# Side-chain substitutions in a minibinder for uridine phosphorylase

The target is uridine phosphorylase from Gammaproteobacteria.

Target sequence: MEELAQLGIRTFLRIGTTGAIQPHINVGDVLVTTASVRLDGASLHFAPMEFPAVADFACTTALVEAAKSIGATTHVGVTASSDTFYPGQERYDTYSGRVVRRFKGSMEEWQAMGVMNYEMESATLLTMCASQGLRAGMVAGVIVNRTQQEIPNAETMKQTESHAVKIVVEAARRLL

Starting binder sequence: GPDARLLIIDERHNKLLLIEIYGDDAVVTVITKKAIRKYFMRRKHLDAVLERALSGENNLENEYVTLIEEVKL

The two are predicted to dock like this:
Amino acid sequence: MEELAQLGIRTFLRIGTTGAIQPHINVGDVLVTTASVRLDGASLHFAPMEFPAVADFACTTALVEAAKSIGATTHVGVTASSDTFYPGQERYDTYSGRVVRRFKGSMEEWQAMGVMNYEMESATLLTMCASQGLRAGMVAGVIVNRTQQEIPNAETMKQTESHAVKIVVEAARRLL
Amino acid sequence: GPDARLLIIDERHNKLLLIEIYGDDAVVTVITKKAIRKYFMRRKHLDAVLERALSGENNLENEYVTLIEEVKL
């Protein structure tokens, strides 16, 4: 990232997949992140903990408008950004079966605060960019909902990926 | 230099797409673990090329898209 900014790159869009933690968000929906809970370690190298991991307004607007133009069901809000897939997102289906105390009960806490989802890199990207005057945006397709025992089918997964791709392409066009 | 630059970070395929605009032309640099590949196209083809790359295609070259540089890593 730092090397890319040194080459004159000022606008960054991330497209990924995510696990929703709110019951009203469905597999196949698209999430646009406005800000991230900083559960990562790397963002502290760019800003103190008090600094918000906030997405760029122009990037976020482009993503939301792109989602509207495509007709994708879209939610906009806060993401919890963890360094790990299992303990940091409070998953117990591991070899040890344990989650460290820091993360015990944490999913319920984020749910209560209205956090939409977990993913793993937005806090680093958003903090790094916001602290250096760079523009960053984040969009993700929902592949699982942690409040449900839903197994996504191949058709739903394909449509989710297609919607997210079209959204980021259209948002890029709007930002270029 | 280019009129505009934008980077897309595609976590799903572990690739980066650097988009550079030069008037009515565009250059897309695709960065993966294996290689850095630079493609030239007319700007009007850009959206379709991005959709192909972001849908997992590994070779973007066709009658409208020219591979102009490749560096293997």
């Amino acid at each position: 990232m730092e090397e890319l900014a040194q080459l004159g790159i000022r606008t960054f869009l991330r497209i990924g997949t995510t696990g929703a933690i709110q019951p009203h968000i469905n597999v196949g929906d698209v999430l646009v992140t406005t800000a991230s809970v900083r559960l990562d370690g790397a963002s502290l190298h760019f800003a103190p903990m008090e600094f918000p991991a906030v997405a760029d307004f122009a990037c976020t607007t482009a993503l939301v408008e792109a989602a509207k133009s495509i007709g994708a069901t879209t939610h906009v809000g806060v993401t919890a950004s963890s360094d790990t897939f299992y303990p940091g997102q409070e998953r117990y289906d591991t070899y040890s079966g344990r989650v460290v105390r820091r993360f015990k009960g944490s999913m319920e806490e984020w749910q209560a605060m209205g956090v939409m989802n977990y993913e793993m890199e937005s806090a680093t990207l958003l903090t790094m960019c916001a602290s250096q005057g760079l523009r960053a945006g984040m969009v993700a397709g929902v592949i699982v909902n942690r409040t449900q025992q839903e197994i996504p089918n191949a058709e739903t997964m394909k449509q989710t990926e297609s919607h997210a791709v079209k959204i980021v392409v259209e948002a890029a066009r709007r930002l270029l | 230099g280019p009129d505009a630059r934008l980077l897309i970070i595609d976590e799903r395929h572990n690739k980066l797409l650097l988009i550079e605009i030069y008037g009515d032309d565009a250059v897309v640099t695709v960065i993966t673990k294996k290689a850095i590949r630079k493609y030239f196209m007319r700007r009007k083809h850009l959206d379709a090329v991005l959709e192909r790359a972001l849908s997992g295609e590994n070779n973007l070259e066709n009658e409208y898209v020219t591979l102009i540089e490749e560096v293997k890593l």

All structures and binding outcomes here are computed predictions, untested by experiment.

## Candidate 1

The binder receives R to F at position 5 and R to E at position 12. Originally, R5 hydrogen-bonds to the backbone of target L7, and R12 rests against target I15, G16 and T17.

In the presence of these substitutions, predicted binding appears greatly diminished. F5 meets a different patch, target I15 and V165, while E12 finds no lasting partner. Losing either arginine's contacts could be responsible. The starting design is kept.

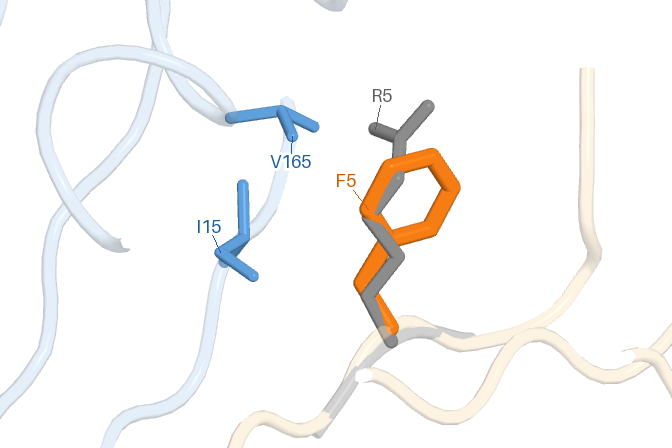
R to F at position 5, with the old binder laid onto the new pose: old side chain gray, new orange, target I15 and V165 blue. In every panel, a dashed line is a polar contact in that particular model; some don't hold up in repeat predictions, and the text doesn't count them.

## Candidate 2

The substitutions are L to W at position 6 and D to E at position 47. Binder L6, on the first strand, nestles among target T11, L13, A172, L175 and L176. D47, on the binder's helix, touches target V169 near the like-charged E170.

This variant's predicted affinity is far lower than the starting design's. No reliable binding arrangement emerges. Tryptophan may overfill the hydrophobic patch, and glutamate retains the negative charge.

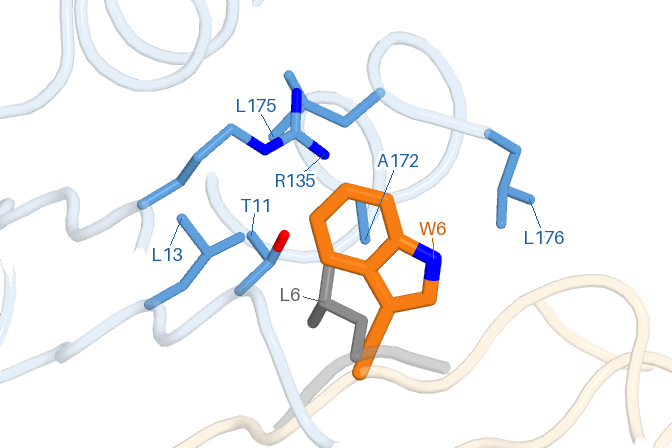
L to W at position 6, with target T11, L13, A172, L175 and L176.

## Candidate 3

Next come I to V at position 9 and D to L at position 10. Binder I9 forms backbone hydrogen bonds with target L13 and I15 and contacts target R14 and L125. Binder D10 leans on target I15.

With these in place, the modelled target is engaged far worse than by the starting design. The binder's placement becomes uncertain. Valine can make the same backbone bonds, so reduced side-chain packing or the loss of aspartate may be the cause.

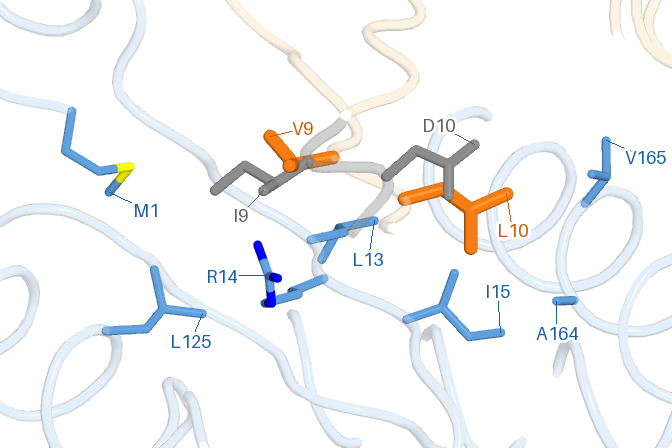
I to V at position 9 and D to L at position 10, with target L13, R14, I15 and L125.

## Candidate 4

This candidate pairs I to V at position 8 with D to W at position 47. Binder I8 grazes target L13, I15, V168 and A172, while D47 meets target V169.

The pair seems to diminish predicted affinity sharply. There is no dependable pose to interpret, although removing the charge near target E170 is evidently not enough in this combination.

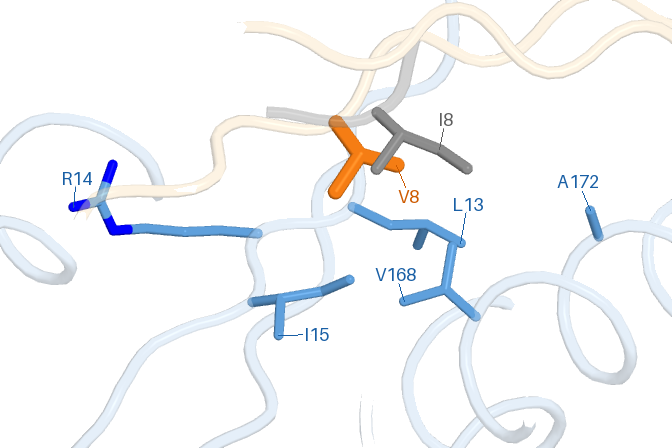
I to V at position 8, with target L13, I15, V168 and A172.

## Candidate 5

The binder takes L to F at position 6 and E to V at position 51. L6 occupies the patch around target L13 and A172, and E51 lies against target V165.

In their presence, predicted binding appears enhanced. F6 keeps leucine's partners, V51 reaches target V169 as well as V165, and binder R5 gains contact with target I9. Valine plausibly suits this nonpolar helix face better than glutamate, though its effect is not isolated. Both substitutions are carried forward in the best design so far.

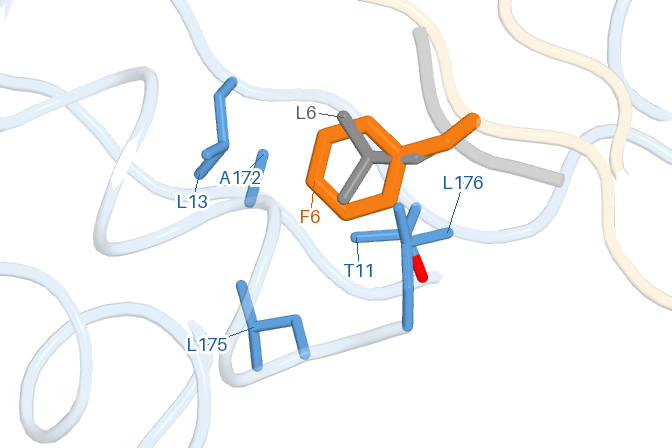
L to F at position 6, with target T11, L13, A172, L175 and L176.

## Candidate 6

Here F to L at position 6 accompanies L to F at position 50. Binder F6 contacts target T11, L13, A172, L175 and L176, and L50 contacts target V169.

Computed affinity is much lower than that of the best design so far. L6 misses target L175, and F50 adds target A172. Binder E11 gains a salt bridge with target R14, but V51 loses target V169. The ring at position 50 may disturb how the helices meet.

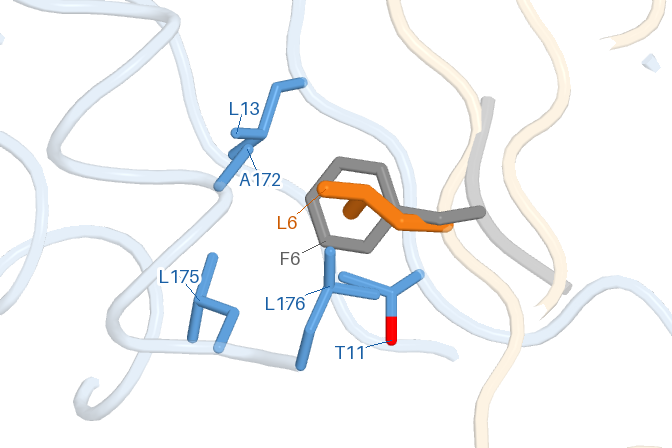
F to L at position 6, with target T11, L13, A172, L175 and L176.

## Candidate 7

The binder's helix receives L to V at position 54 and S to W at position 55. L54 presses against target V165, which S55 only brushes.

With these in place, the target is predicted to be engaged far worse than by the best design so far. V54 retains target V165, and W55 spreads over target E161, S162 and V165. However, binder E11 loses its hydrogen bond to the backbone of target T17, suggesting that changes on the helix can unsettle the loop.

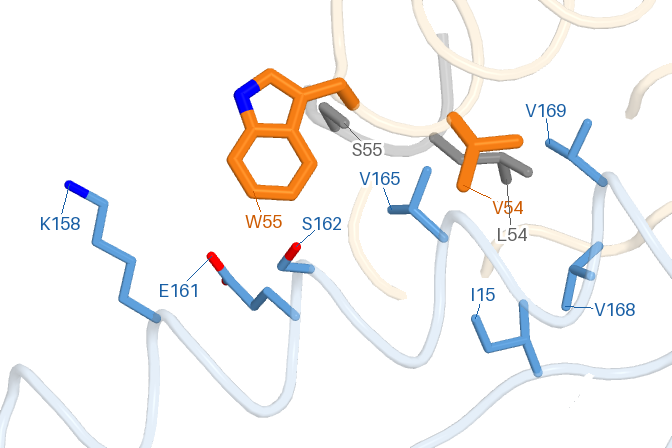
L to V at position 54 and S to W at position 55, with target E161, S162 and V165.

## Candidate 8

The substitutions are L to W at position 7 and L to I at position 50. Binder L7 pairs its backbone with target T11 and L13 and touches target F12. L50 sits against target V169.

Together they seem to diminish modelled affinity severely. No trustworthy pose results. Tryptophan might obstruct strand pairing, or isoleucine, which branches close to the backbone, might fit the helix poorly.

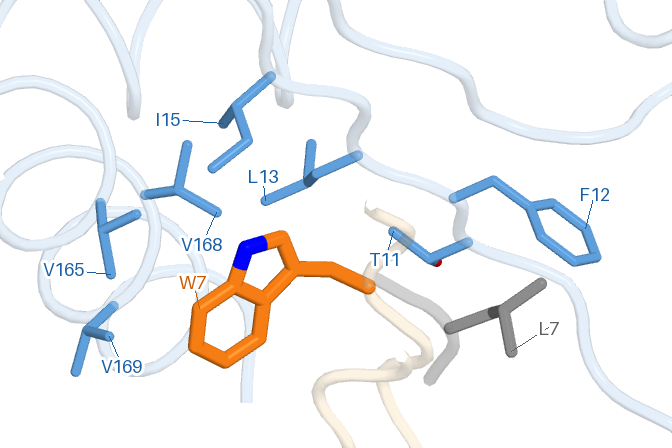
L to W at position 7, with target T11, F12 and L13.

## Candidate 9

L to I at position 50 now comes with S to M at position 55. Binder L50 contacts target V169, and S55 skims target V165.

In the presence of this pair, predicted binding appears much weaker. I50 still meets target V169, and M55 reaches target S162 and V165. These contacts do not explain the decline.

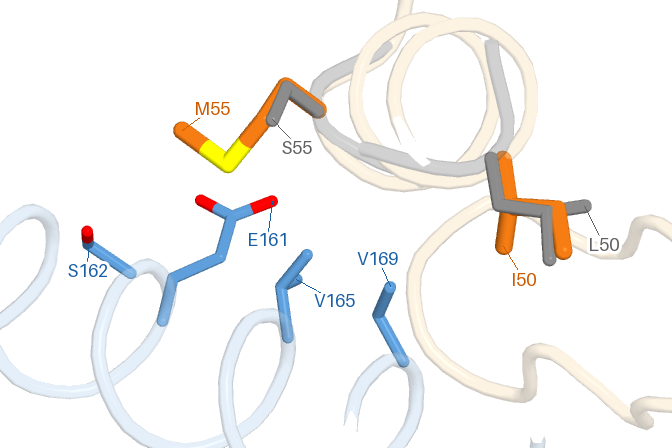
S to M at position 55 and L to I at position 50, with target S162, V165 and V169.

## Candidate 10

This candidate carries A to L at position 4 and E to A at position 11. Binder A4 just reaches target L176. E11 lies against target R14 and G16 and hydrogen-bonds to the backbones of target I15 and T17.

Its expected affinity is lower than that of the best design so far. L4 settles against target L176, but binder I21 loses that contact. A11 keeps only the backbone bond to target I15. The loop's reduced grip is a plausible cause, alongside the exchange at L176.

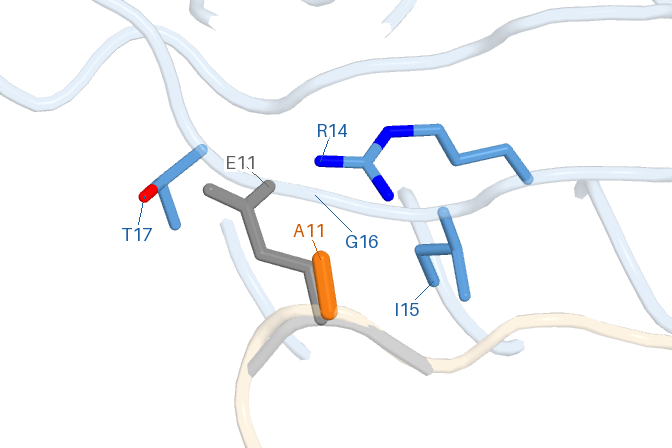
E to A at position 11, with target R14, I15, G16 and T17.

## Candidate 11

The first strand receives A to Y at position 4 and R to Y at position 5. Binder A4 lightly touches target L176, while R5 bonds to the backbone of target L7 and contacts target G8 and I9.

With both tyrosines in place, modelled engagement is far worse than for the best design so far. The binder docks differently: Y4 meets target E121, and Y5 touches target I15 and V165 and makes a backbone hydrogen bond with target R14. The adjacent rings may not fit the original arrangement.

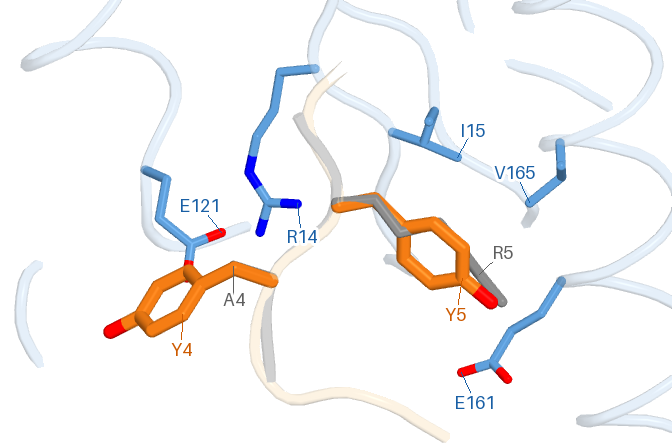
R to Y at position 5 and A to Y at position 4, with the old binder laid onto the new pose beside target R14, I15, E121 and V165.

## Candidate 12

Next are R to K at position 12 and S to R at position 55. Binder R12 lies along target I15, G16 and T17, and S55 grazes target V165.

The substitutions seem to diminish predicted affinity greatly. Neither new residue holds a contact, the binder shifts, and its R5, D10 and V51 lose target I9, I15 and V169, respectively. Lysine preserves charge but may not replace arginine's flat guanidinium group; R55 could also contribute.

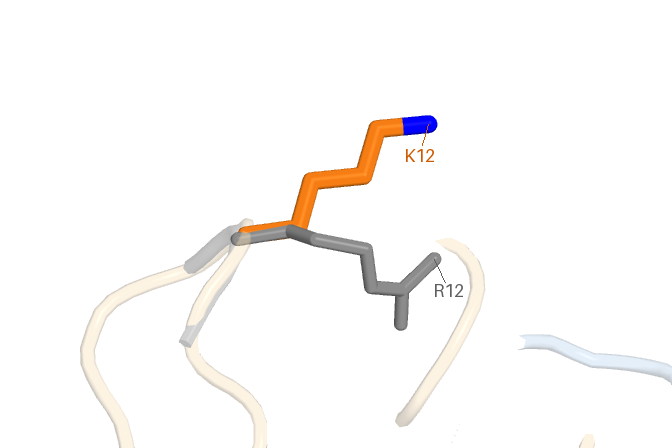
R to K at position 12, with the old binder laid onto the new pose and no target residue near enough to draw.

## Candidate 13

I to G at position 8 joins R to K at position 12. Binder I8 has glancing contact with target L13, I15 and A172, while R12 covers target I15 through T17.

In their presence, computed binding appears strongly diminished. The binder adopts another pose, with G8 faintly touching target I9 and T11 and K12 again unengaged. Glycine's flexibility may weaken the strand, compounding the loss of arginine.

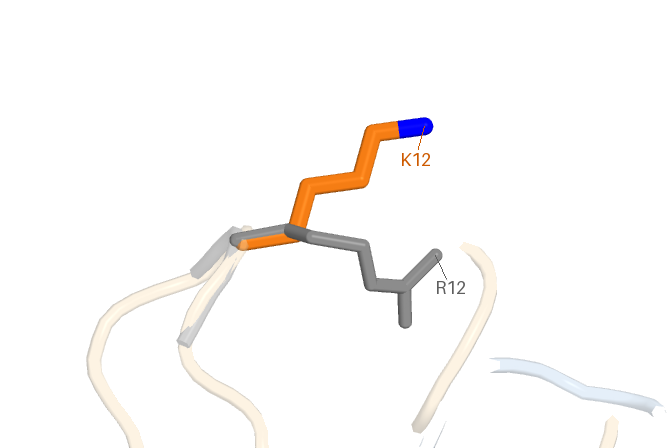
R to K at position 12, with the old binder overlaid on the new pose and no target residue within drawing range.

## Candidate 14

The binder takes A to I at position 4 and D to Y at position 10. A4 brushes target L176, and D10 rests on target I15.

Predicted affinity is far lower than that of the best design so far. I4 contacts target L176, while Y10 touches target I15 and V165 and hydrogen-bonds to target E161. Binder E11 trades its bond to target T17 for a salt bridge with target R14, and binder R12 leaves target I15 and G16 while gaining M157. This loop rearrangement may cost more than the new contacts supply.

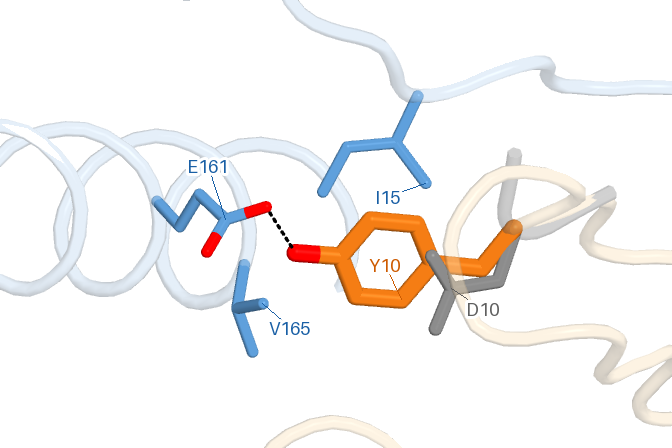
D to Y at position 10, with target I15, E161 and V165.

## Candidate 15

This candidate combines F to L at position 6 with I to R at position 8. Binder F6 fills the patch around target L13 and L175, and I8 skims target L13, I15 and A172.

With these in place, the target is expected to be engaged much worse than by the best design so far. The binder cannot be placed reliably. Since leucine fits position 6 in the starting design, suspicion falls on arginine's charge and length in nonpolar surroundings.

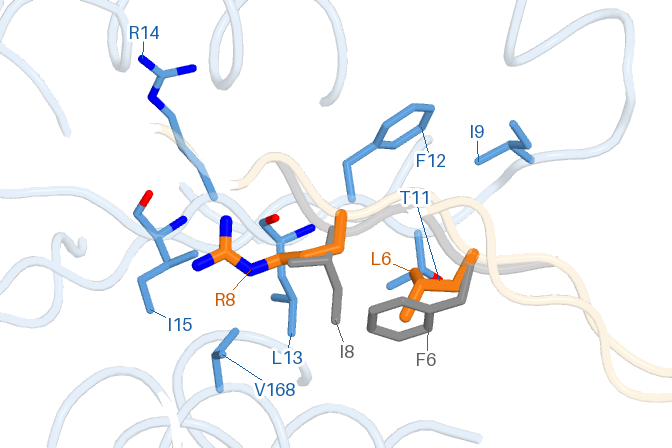
F to L at position 6 and I to R at position 8, laid onto the earlier pose beside target T11, L13, I15 and V168.

## Candidate 16

Here F to L at position 6 accompanies Y to F at position 39. Binder F6 contacts target T11, L13, A172, L175 and L176. Y39, on the binder's fourth strand, has no persistent target partner.

The pair seems to enhance predicted affinity. L6 retains the same partners, F39 remains out of contact, and binder A4 and I19 now rest against target L176. Removing the tyrosine hydroxyl may adjust the binder's own packing, but the contacts do not establish a cause. This becomes the best design so far, carrying L6, F39 and V51.

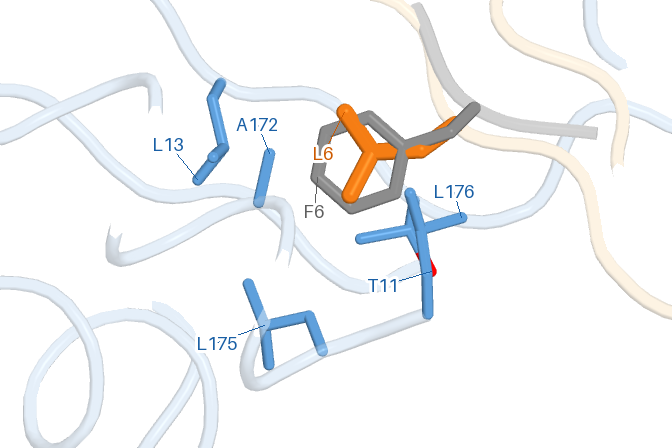
F to L at position 6, with target T11, L13, A172, L175 and L176.

## Candidate 17

The substitutions are I to K at position 8 and L to W at position 54. Binder I8 lightly meets target L13, I15, V168 and A172, and L54 leans on target V165.

In their presence, predicted binding appears greatly diminished. No convincing pose is found. Burying lysine's charge or wedging tryptophan between the helices could each be costly.

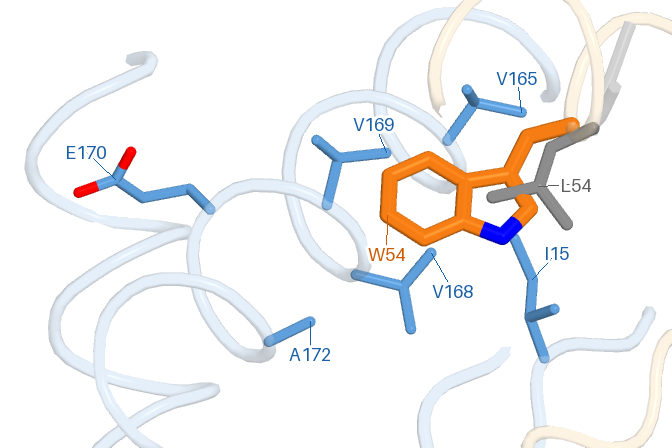
L to W at position 54, laid onto the earlier pose beside target I15, V165, V168 and V169.

## Candidate 18

The second strand receives L to K at position 18 and I to V at position 19. Binder L18 touches target I9, and I19 touches target L176.

Modelled affinity is about the same as that of the best design so far. K18 still meets target I9, probably through its hydrocarbon stem, while V19 only grazes target L176. Binder L6 loses target L175, but R5 gains a hydrogen bond to target G8, and binder L7 reaches target M1 and I9. Gains and losses may cancel, and neither substitution is kept.

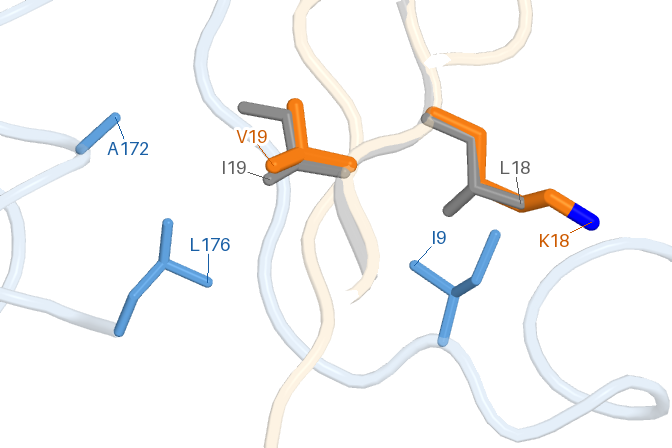
L to K at position 18 and I to V at position 19, with target I9, A172 and L176.

## The final design and what the target wants

Candidate 16 is the overall best, with predicted binding far better than the starting design's. Its only net substitutions are Y to F at position 39 and E to V at position 51.

Final binder sequence: GPDARLLIIDERHNKLLLIEIYGDDAVVTVITKKAIRKFFMRRKHLDAVLVRALSGENNLENEYVTLIEEVKL

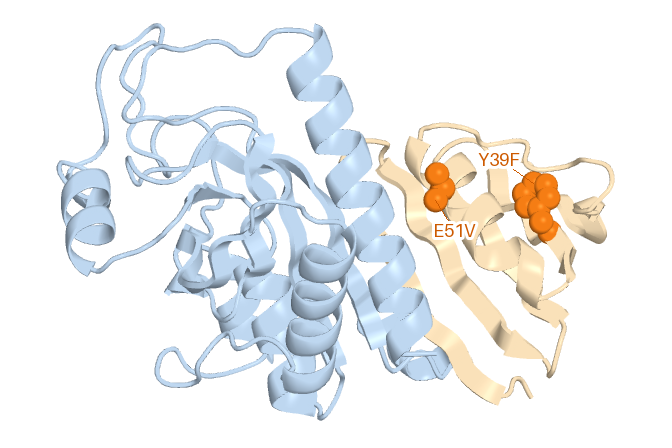
The final complex, with the target pale blue, the binder pale orange and side chains that differ from the start as orange spheres.

The predictions favor a binder strand that pairs, through the backbones of positions 7 and 9, with target T11, L13 and I15. Its preferred side chains are hydrophobic: leucine or phenylalanine at 6, leucine at 7, and isoleucine at 8 and 9. On either side, they favor keeping binder R5, D10, E11 and R12, with the loop lying along target R14 through T17.

On the binder's helix, the predictions favor the aliphatic L50, V51 and L54 facing target V165 and V169. Phenylalanine is acceptable away from the interface at 39, and lysine at 18 is tolerated together with valine at 19.

Because every candidate changes two residues, warnings about single positions remain inferences. The predictions disfavor designs with charge or glycine at 8, tryptophan in the first strand or the helix, aromatic residues at 5 or 10, or replacements for R12 and L50. They favor preserving the strand pairing and loop contacts over adding bulk to reach more of the target.